Student: Which surface of the target does this binder cover?

Tutor: A patch of short strands and loops on the large ribosomal subunit protein uL24 from Ruegeria pomeroyi, where nonpolar side chains lie among exposed backbone and charged groups. Every structure and outcome here is a computed prediction, not a laboratory measurement.

Student: The target sequence is: MAAKLRKGDKVVVLAGKDKGKEGTITSVDPKAGKAVVDGVNIAIRHTRQTQTSQGGRLPKALPIDLSNLALLDKNGKATRVGFRMEGDKKVRFAKTTGDVIDA

The starting design, a 68-residue minibinder, is: DNEEEDEREIRRFFRFATRFLDENGGSIVALARTPEYDEFERFLEENGYSVGETMHRFIDEYEAYRAQ

The predicted pose of the binder on its target:
Amino acid sequence: MAAKLRKGDKVVVLAGKDKGKEGTITSVDPKAGKAVVDGVNIAIRHTRQTQTSQGGRLPKALPIDLSNLALLDKNGKATRVGFRMEGDKKVRFAKTTGDVIDA
Amino acid sequence: DNEEEDEREIRRFFRFATRFLDENGGSIVALARTPEYDEFERFLEENGYSVGETMHRFIDEYEAYRAQ
Repeated sequence: MAAKLRKGDKVVVLAGKDKGKEGTITSVDPKAGKAVVDGVNIAIRHTRQTQTSQGGRLPKALPIDLSNLALLDKNGKATRVGFRMEGDKKVRFAKTTGDVIDA
Repeated sequence: DNEEEDEREIRRFFRFATRFLDENGGSIVALARTPEYDEFERFLEENGYSVGETMHRFIDEYEAYRAQ
């Protein structure tokens, strides 16, 4: 499946404890169908102390299913990704505004 | 049939959500924070539906409705 969501996209969470939260995608794993969104799905990790790390309880953003994310357009409205040709180049666009999304 | 009844509940929520978005500037963020959305999420999970996929279906239908 072609990746509709990419690093840098602004998204809203549709389901779970973080539904209604907004954030920016920091990474996408298209094979797993998951993405990490800044400030969303935060879990507390217990890390071991090392020579370079103090360890302890640290917040970490865990992956979220891509199906539970919707792209936000420039107006902050949830939208779907469309594809069209501009000249010889296929581009992503926000269906609500028609604006090209490419990063 | 259970699927037919589920579909009626889904369409009932879609009517609410459409009115809500029309009244609230198209904000899915605001919709996702309503008690009606919480109840619908629970309904979908209890009946084996994906919340994300169902809401993507709603978004597609809402966009088509607004384009007319």

How do they meet?

Tutor: Binder helix 2 lies against target Val12, Gly20 and Glu22, helix 3 meets Leu14 and Lys19, and helix 4 runs from Ala15 past Arg80 to Thr96. Each step alters the best design so far, called the template. Replacements are always in the binder, and the residues they touch belong to the target.

Student: The first step makes Arg33→Ser and His56→Tyr. Arg33 hydrogen-bonds to the Gly20 backbone. His56, on helix 4, rests against Leu14, Ala70 and Arg80, and hydrogen-bonds to Arg80 and the Ser67 and Leu69 backbones. Is this an improvement or a regression?

Tutor: A large predicted regression, with no reliable placement of the binder. Lost hydrogen bonds may be responsible, but the two replacements cannot be separated.

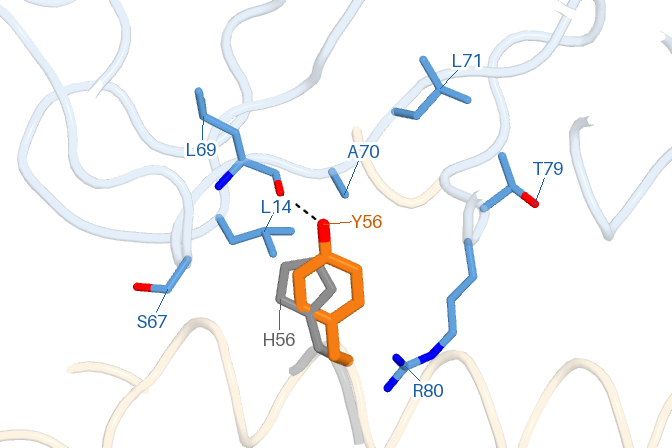
His56→Tyr, with the old side chain gray, the new one orange, and target residues including Leu14, Ser67 and Arg80 blue. Dashes in these pictures mark polar contacts in a single prediction; some don't hold up in repeat predictions, and the text doesn't count them.

Student: Next come His56→Glu, at that same site, and Glu63→Gln. Glu63, further along helix 4, hydrogen-bonds to Thr79 and the Arg80 backbone and touches Thr96. How does this compare with the template?

Tutor: It is predicted to bind far worse, and no convincing complex forms. Glutamate plausibly suits the nearby backbone carbonyls poorly, since it cannot donate hydrogen bonds as histidine does.

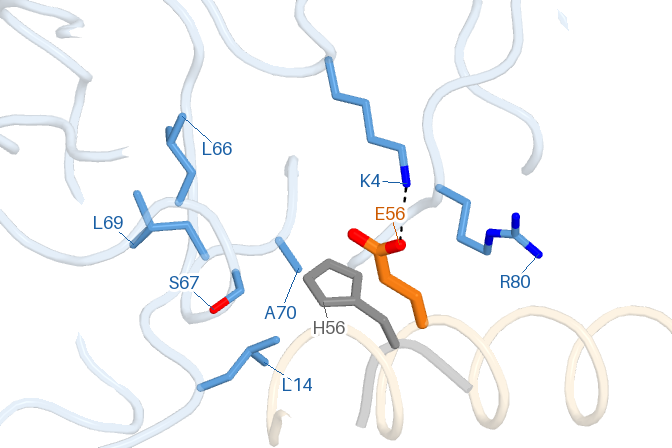
His56→Glu beside target Leu14, Ser67, Leu69 and Arg80.

Student: Val29, on helix 2, touches Val12 and Glu22. Does Val29→Ser, together with Glu63→Ile beside Thr79, weaken binding?

Tutor: No, predicted binding strengthens greatly, and both replacements enter the template. Ser29 touches Gly20 and hydrogen-bonds to its backbone and to Glu22. Ile63 lies against Thr79, Arg80 and Thr96, and binder Ala32 now reaches Lys19. A small hydroxyl probably suits the polar edge, while isoleucine covers the carbon-rich parts of threonine and arginine. Either could drive the gain.

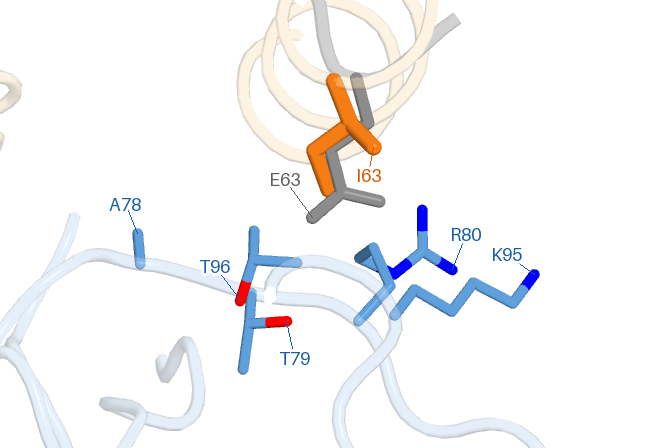
Glu63→Ile among target Thr79, Arg80, Lys95 and Thr96.

Student: Ser29→Leu and Ala32→Val change the residues meeting Gly20, Glu22 and Lys19. Does this variant bind less well?

Tutor: Yes, less well in the prediction. Leu29 touches Val12, Gly20 and Glu22 without hydrogen bonding, and Val32 meets Gly20. Binder Ile28 loses Val12, while binder Tyr37 and Met55 stop packing against Leu14. The added bulk may lift the binder away.

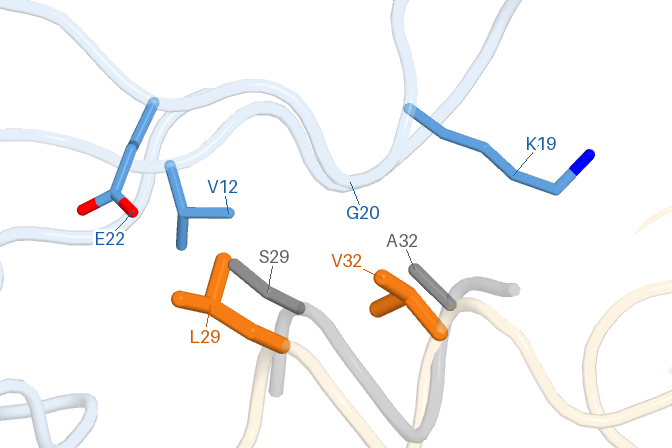
Ser29→Leu and Ala32→Val with target Val12, Lys19, Gly20 and Glu22.

Student: Asp38, on helix 3, forms a salt bridge with Lys19, and Met55, on helix 4, covers Leu14. Can you tell me whether Asp38→Pro with Met55→Asp damages the interface?

Tutor: Yes, predicted binding suffers badly, and the binder's position becomes uncertain. Proline may disrupt the helix besides removing the salt bridge, and aspartate would put a charge against a nonpolar leucine.

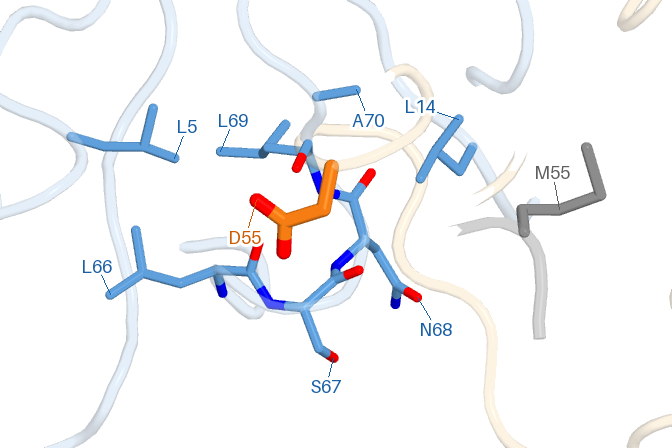
Met55→Asp, laid onto the earlier design's pose, near target Leu14, Ser67 and Leu69.

Student: Glu4, on helix 1, has no steady target contact, while Ile28, on helix 2, touches Val12 and Ala78. Are Glu4→Ala and Ile28→Trp likely to be harmful?

Tutor: No, they are predicted to be beneficial, and both join the template. Trp28 keeps those partners and adds Leu14, although binder Ser29 stops packing against Gly20 and binder Gly52 loses a backbone hydrogen bond to Asn68. The broad ring probably covers the nonpolar patch better, though helix-friendly Ala4 could also contribute.

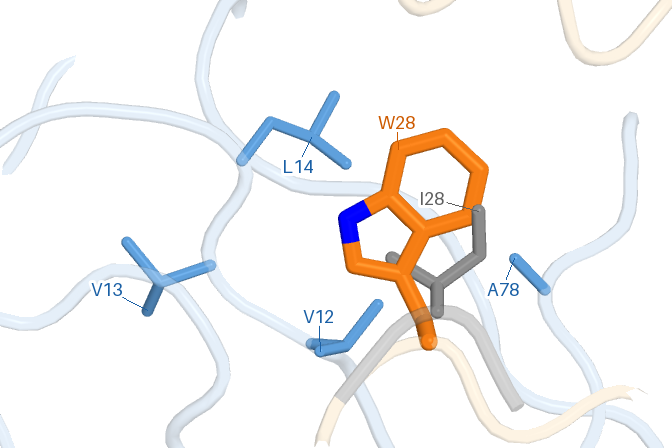
Ile28→Trp against target Val12, Leu14 and Ala78.

Student: The next step pairs Ala32→Val, beside Lys19, with His56→Gln, where the ring meets Leu14, Ala70 and Arg80. Improvement or regression?

Tutor: A large regression in computed binding. Gln56 retains the hydrogen bonds but not the packing, and Val32 touches Lys19 and Gly20. Binder Trp28 loses Val12, and binder Met55 loses Leu14. Hydrogen bonds alone may be insufficient at position 56, but the valine clouds that reading.

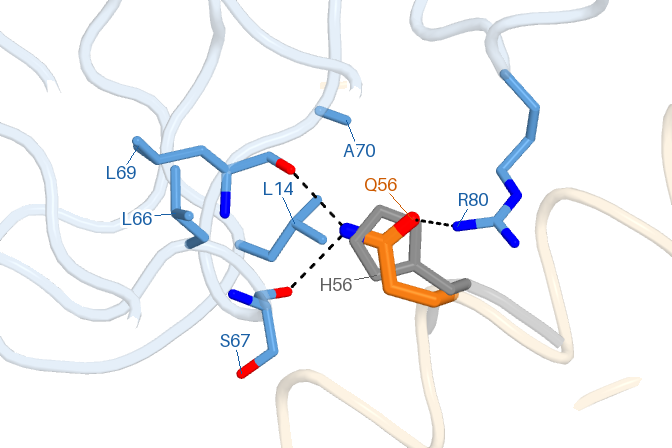
His56→Gln with target Leu14, Ser67, Leu69, Ala70 and Arg80.

Student: Now Ala32→Val comes with Glu45→Arg, at a helix 3 position with no steady partner. How does the binder compare?

Tutor: It is expected to bind far worse than the template. Val32 still meets Lys19, and Arg45 only grazes Ala15 and Gly16. Every variant with Val32 loses the contacts from binder position 28 to Val12 and from Met55 to Leu14, which suggests valine acts as a wedge, though it never appears alone.

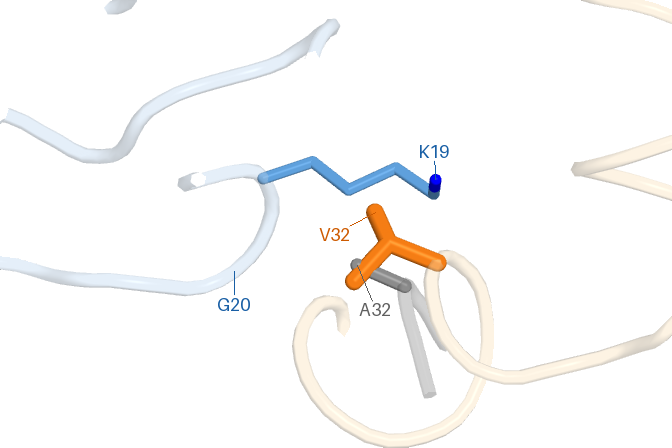
Ala32→Val next to target Lys19 and Gly20.

Student: In the template, Trp28 spans Val12, Leu14 and Ala78, and Ile63 touches Thr79, Arg80, Lys95 and Thr96. Do Trp28→Met and Ile63→Glu weaken binding?

Tutor: Yes, they are predicted to. Met28 keeps the same partners, but Glu63 retains only Thr96, and binder Ser29 trades its hydrogen bond to Glu22 for simple packing. Reduced coverage at position 63 is a plausible cause, possibly alongside methionine's smaller surface.

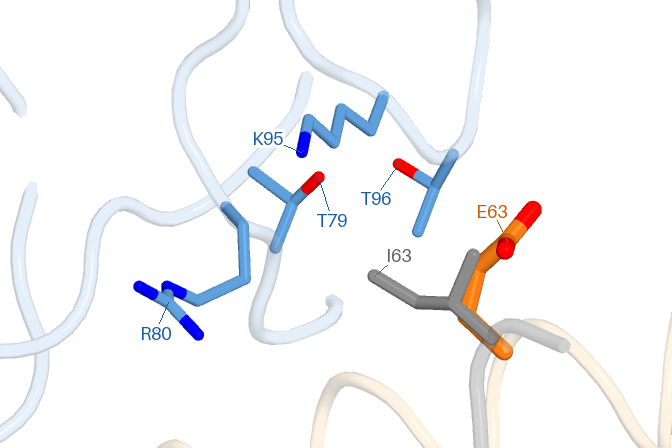
Ile63→Glu near target Thr79, Arg80, Lys95 and Thr96.

Student: Asp60, on helix 4, leans on Arg80 and forms a salt bridge with it. With Asp60→Glu and His56→Tyr, at the site by Ser67 and Leu69, does the design bind less well?

Tutor: Yes, far less well as modelled. Glu60 keeps Arg80 and adds a salt bridge to Lys95. Tyr56 preserves the packing and the Leu69 hydrogen bond, but loses the bond to Ser67 and now bonds to Arg80 through its own backbone. The longer ring probably fits these polar partners poorly, and the extra salt bridge does not rescue the pair.

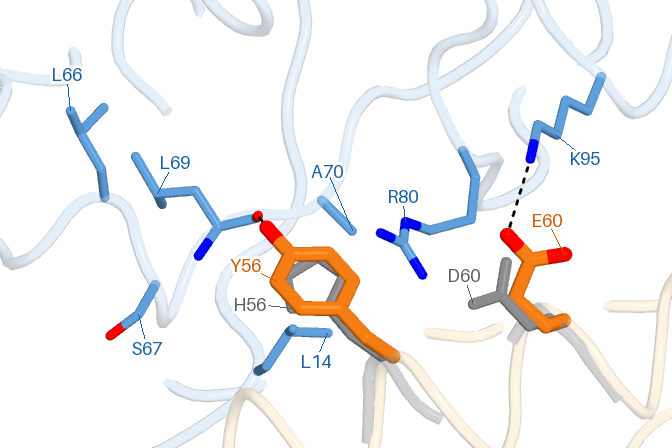
His56→Tyr and Asp60→Glu with target Ser67, Leu69, Arg80 and Lys95.

Student: Would Ala32→Glu, facing Lys19, and Ile63→Gln, on the patch around Thr79 and Thr96, damage the interface?

Tutor: Yes, binding is expected to suffer severely, and no dependable arrangement emerges. Glutamate may be too large despite the nearby lysine, and glutamine may cover the patch less well than isoleucine.

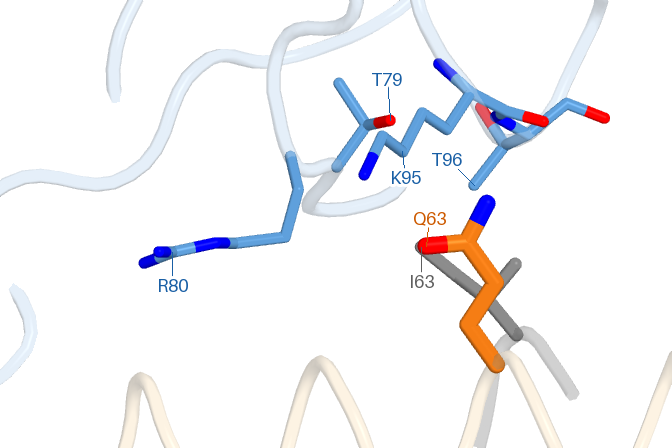
Ile63→Gln beside target Thr79, Arg80, Lys95 and Thr96.

Student: Gly26, in a binder loop, just brushes Lys77, and Ile59, on helix 4, sits against Ala78, Thr79 and Arg80. Are Gly26→Ser and Ile59→His likely to be harmful?

Tutor: Yes, very harmful in the prediction, which leaves the binder without a clear position. The loop may need glycine's flexibility, or a polar ring may fit badly in isoleucine's place.

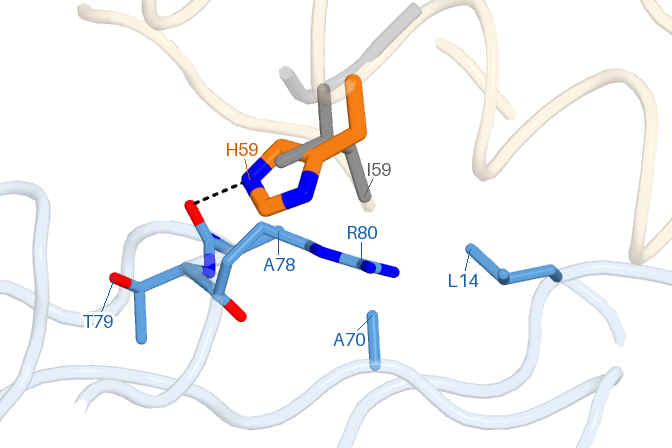
Ile59→His near target Ala78, Thr79 and Arg80.

Student: Met55 and His56 both touch Leu14. Is Met55→Val with His56→Met an improvement or a regression?

Tutor: A large predicted regression. Val55 still touches Leu14, and Met56 keeps histidine's packing partners, but its only hydrogen bonding is from its backbone to Arg80. Binder Ser29 also loses its bond to Glu22. This suggests position 56 must satisfy the Ser67 and Leu69 backbones as well as fill space, although valine could also weaken the helix.

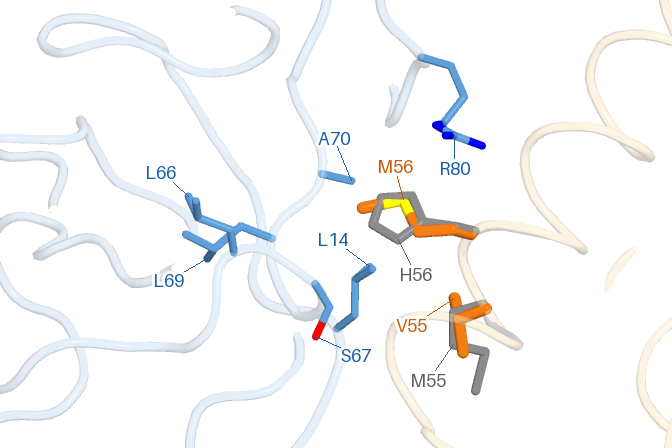
His56→Met and Met55→Val with target Leu14, Ser67, Leu69 and Arg80.

Student: Trp28→Ile removes the ring over Val12, Leu14 and Ala78, and Gly52→Leu changes a helix 4 residue that skims Leu14, Ser67 and Asn68. How does this step compare?

Tutor: Modelled binding is far worse. Leu52 meets Ala15, Ser67 and Asn68, but binder Ile28 and Met55 both miss Leu14, and binder Glu41 stops packing against Lys19. Since an earlier template tolerates Ile28, crowding at position 52 probably adds to the loss.

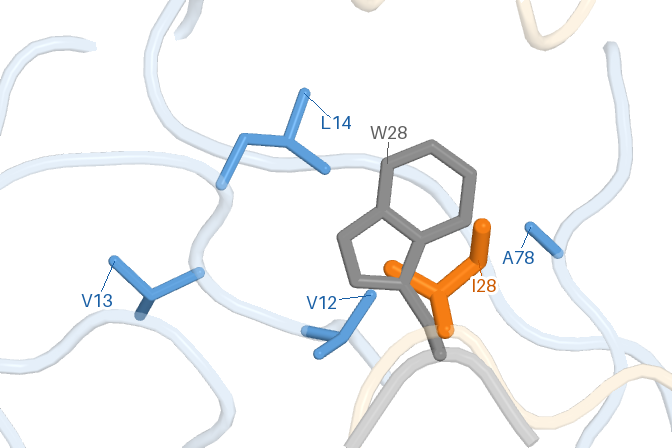
Trp28→Ile against target Val12, Leu14 and Ala78.

Student: Ile59→Val shortens the side chain lying along Ala78 to Arg80, and Asp60→Ala changes Arg80's charged partner. Does that weaken binding?

Tutor: Yes, greatly, according to the prediction. Val59 keeps the same neighbors, and Ala60 touches Arg80 without a salt bridge. Binder His56 also stops packing against Arg80, so the aspartate may help hold that arginine in place.

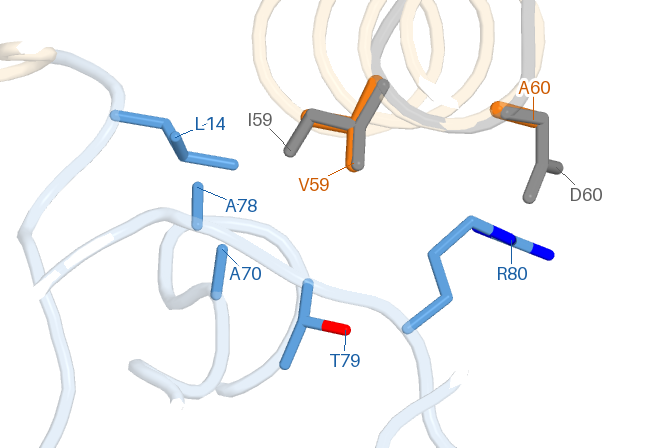
Ile59→Val and Asp60→Ala beside target Ala78, Thr79 and Arg80.

Student: Tyr37, on helix 3, lies against Leu14 and Lys19 and hydrogen-bonds to the Leu14 backbone. With Tyr37→Gln and Gly26→Asn, near Lys77, does the variant bind less well?

Tutor: Yes, it is predicted to bind far less well, with no trustworthy complex. Losing a ring that both packs and hydrogen-bonds could explain this, as could losing the loop glycine.

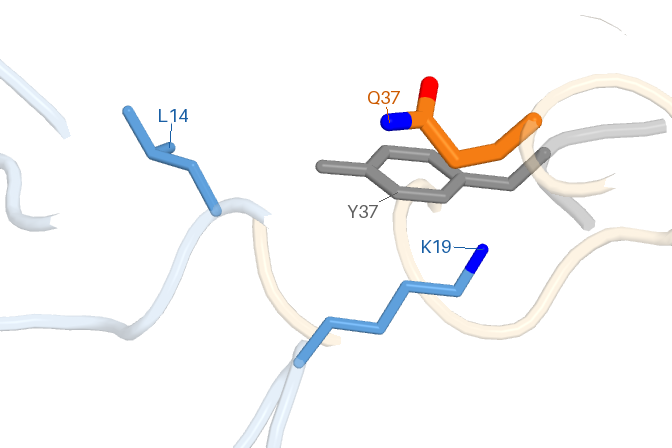
Tyr37→Gln with target Leu14 and Lys19.

Student: Ala32 touches Lys19, and Met55 touches Leu14. Can you tell me whether Ala32→Asn with Met55→Tyr damages the interface?

Tutor: Yes, computed binding suffers greatly. Asn32 touches Lys19 and Gly20 and hydrogen-bonds to the Val13 backbone, Tyr55 keeps Leu14, and binder Glu41 shifts its packing from Lys19 to Ala15. These contacts do not explain so large a drop.

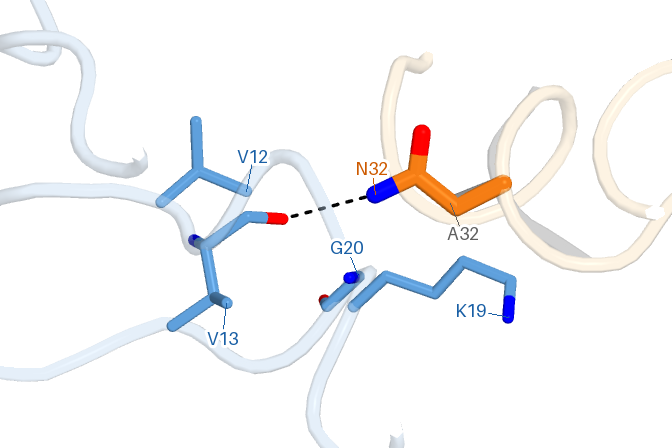
Ala32→Asn near target Val13, Lys19 and Gly20.

Student: Which design is best overall?

Tutor: The one carrying Glu4→Ala, Ile28→Trp, Val29→Ser and Glu63→Ile. It is predicted to bind far better than the starting design, with a confidently modelled interface.

Its sequence is: DNEAEDEREIRRFFRFATRFLDENGGSWSALARTPEYDEFERFLEENGYSVGETMHRFIDEYIAYRAQ

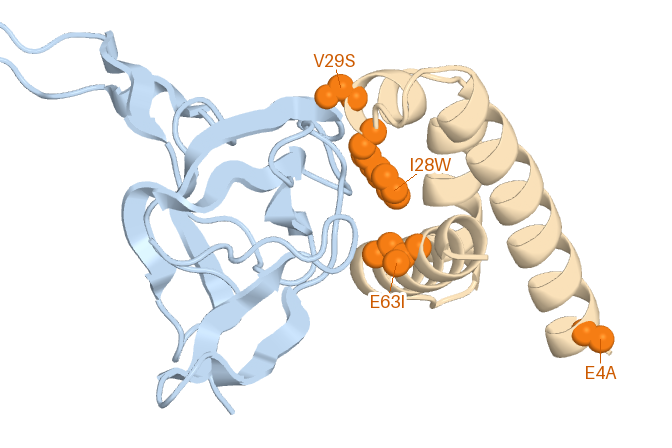
The whole final complex, with the target pale blue, the binder pale orange, and side chains that differ from the start as orange spheres.

Student: What does this target want from a binder?

Tutor: The predictions favor nonpolar cover in two areas: binder Trp28, Tyr37 and Met55 around target Leu14, and binder Ile59 and Ile63 along target Thr79 and Arg80. They favor histidine at binder position 56, where it both packs and hydrogen-bonds to the target backbone. Around that core, they favor a small hydroxyl at position 29 for target Gly20 and Glu22, and acidic side chains at 38 and 41 for Lys19 and at 60 for Arg80.

They disfavor extra bulk at binder positions 32 and 52, polar replacements at 55, 59 and 63, proline within helix 3, and loss of the loop's Gly26. Because the replacements all come in pairs, each preference for a single position remains an inference.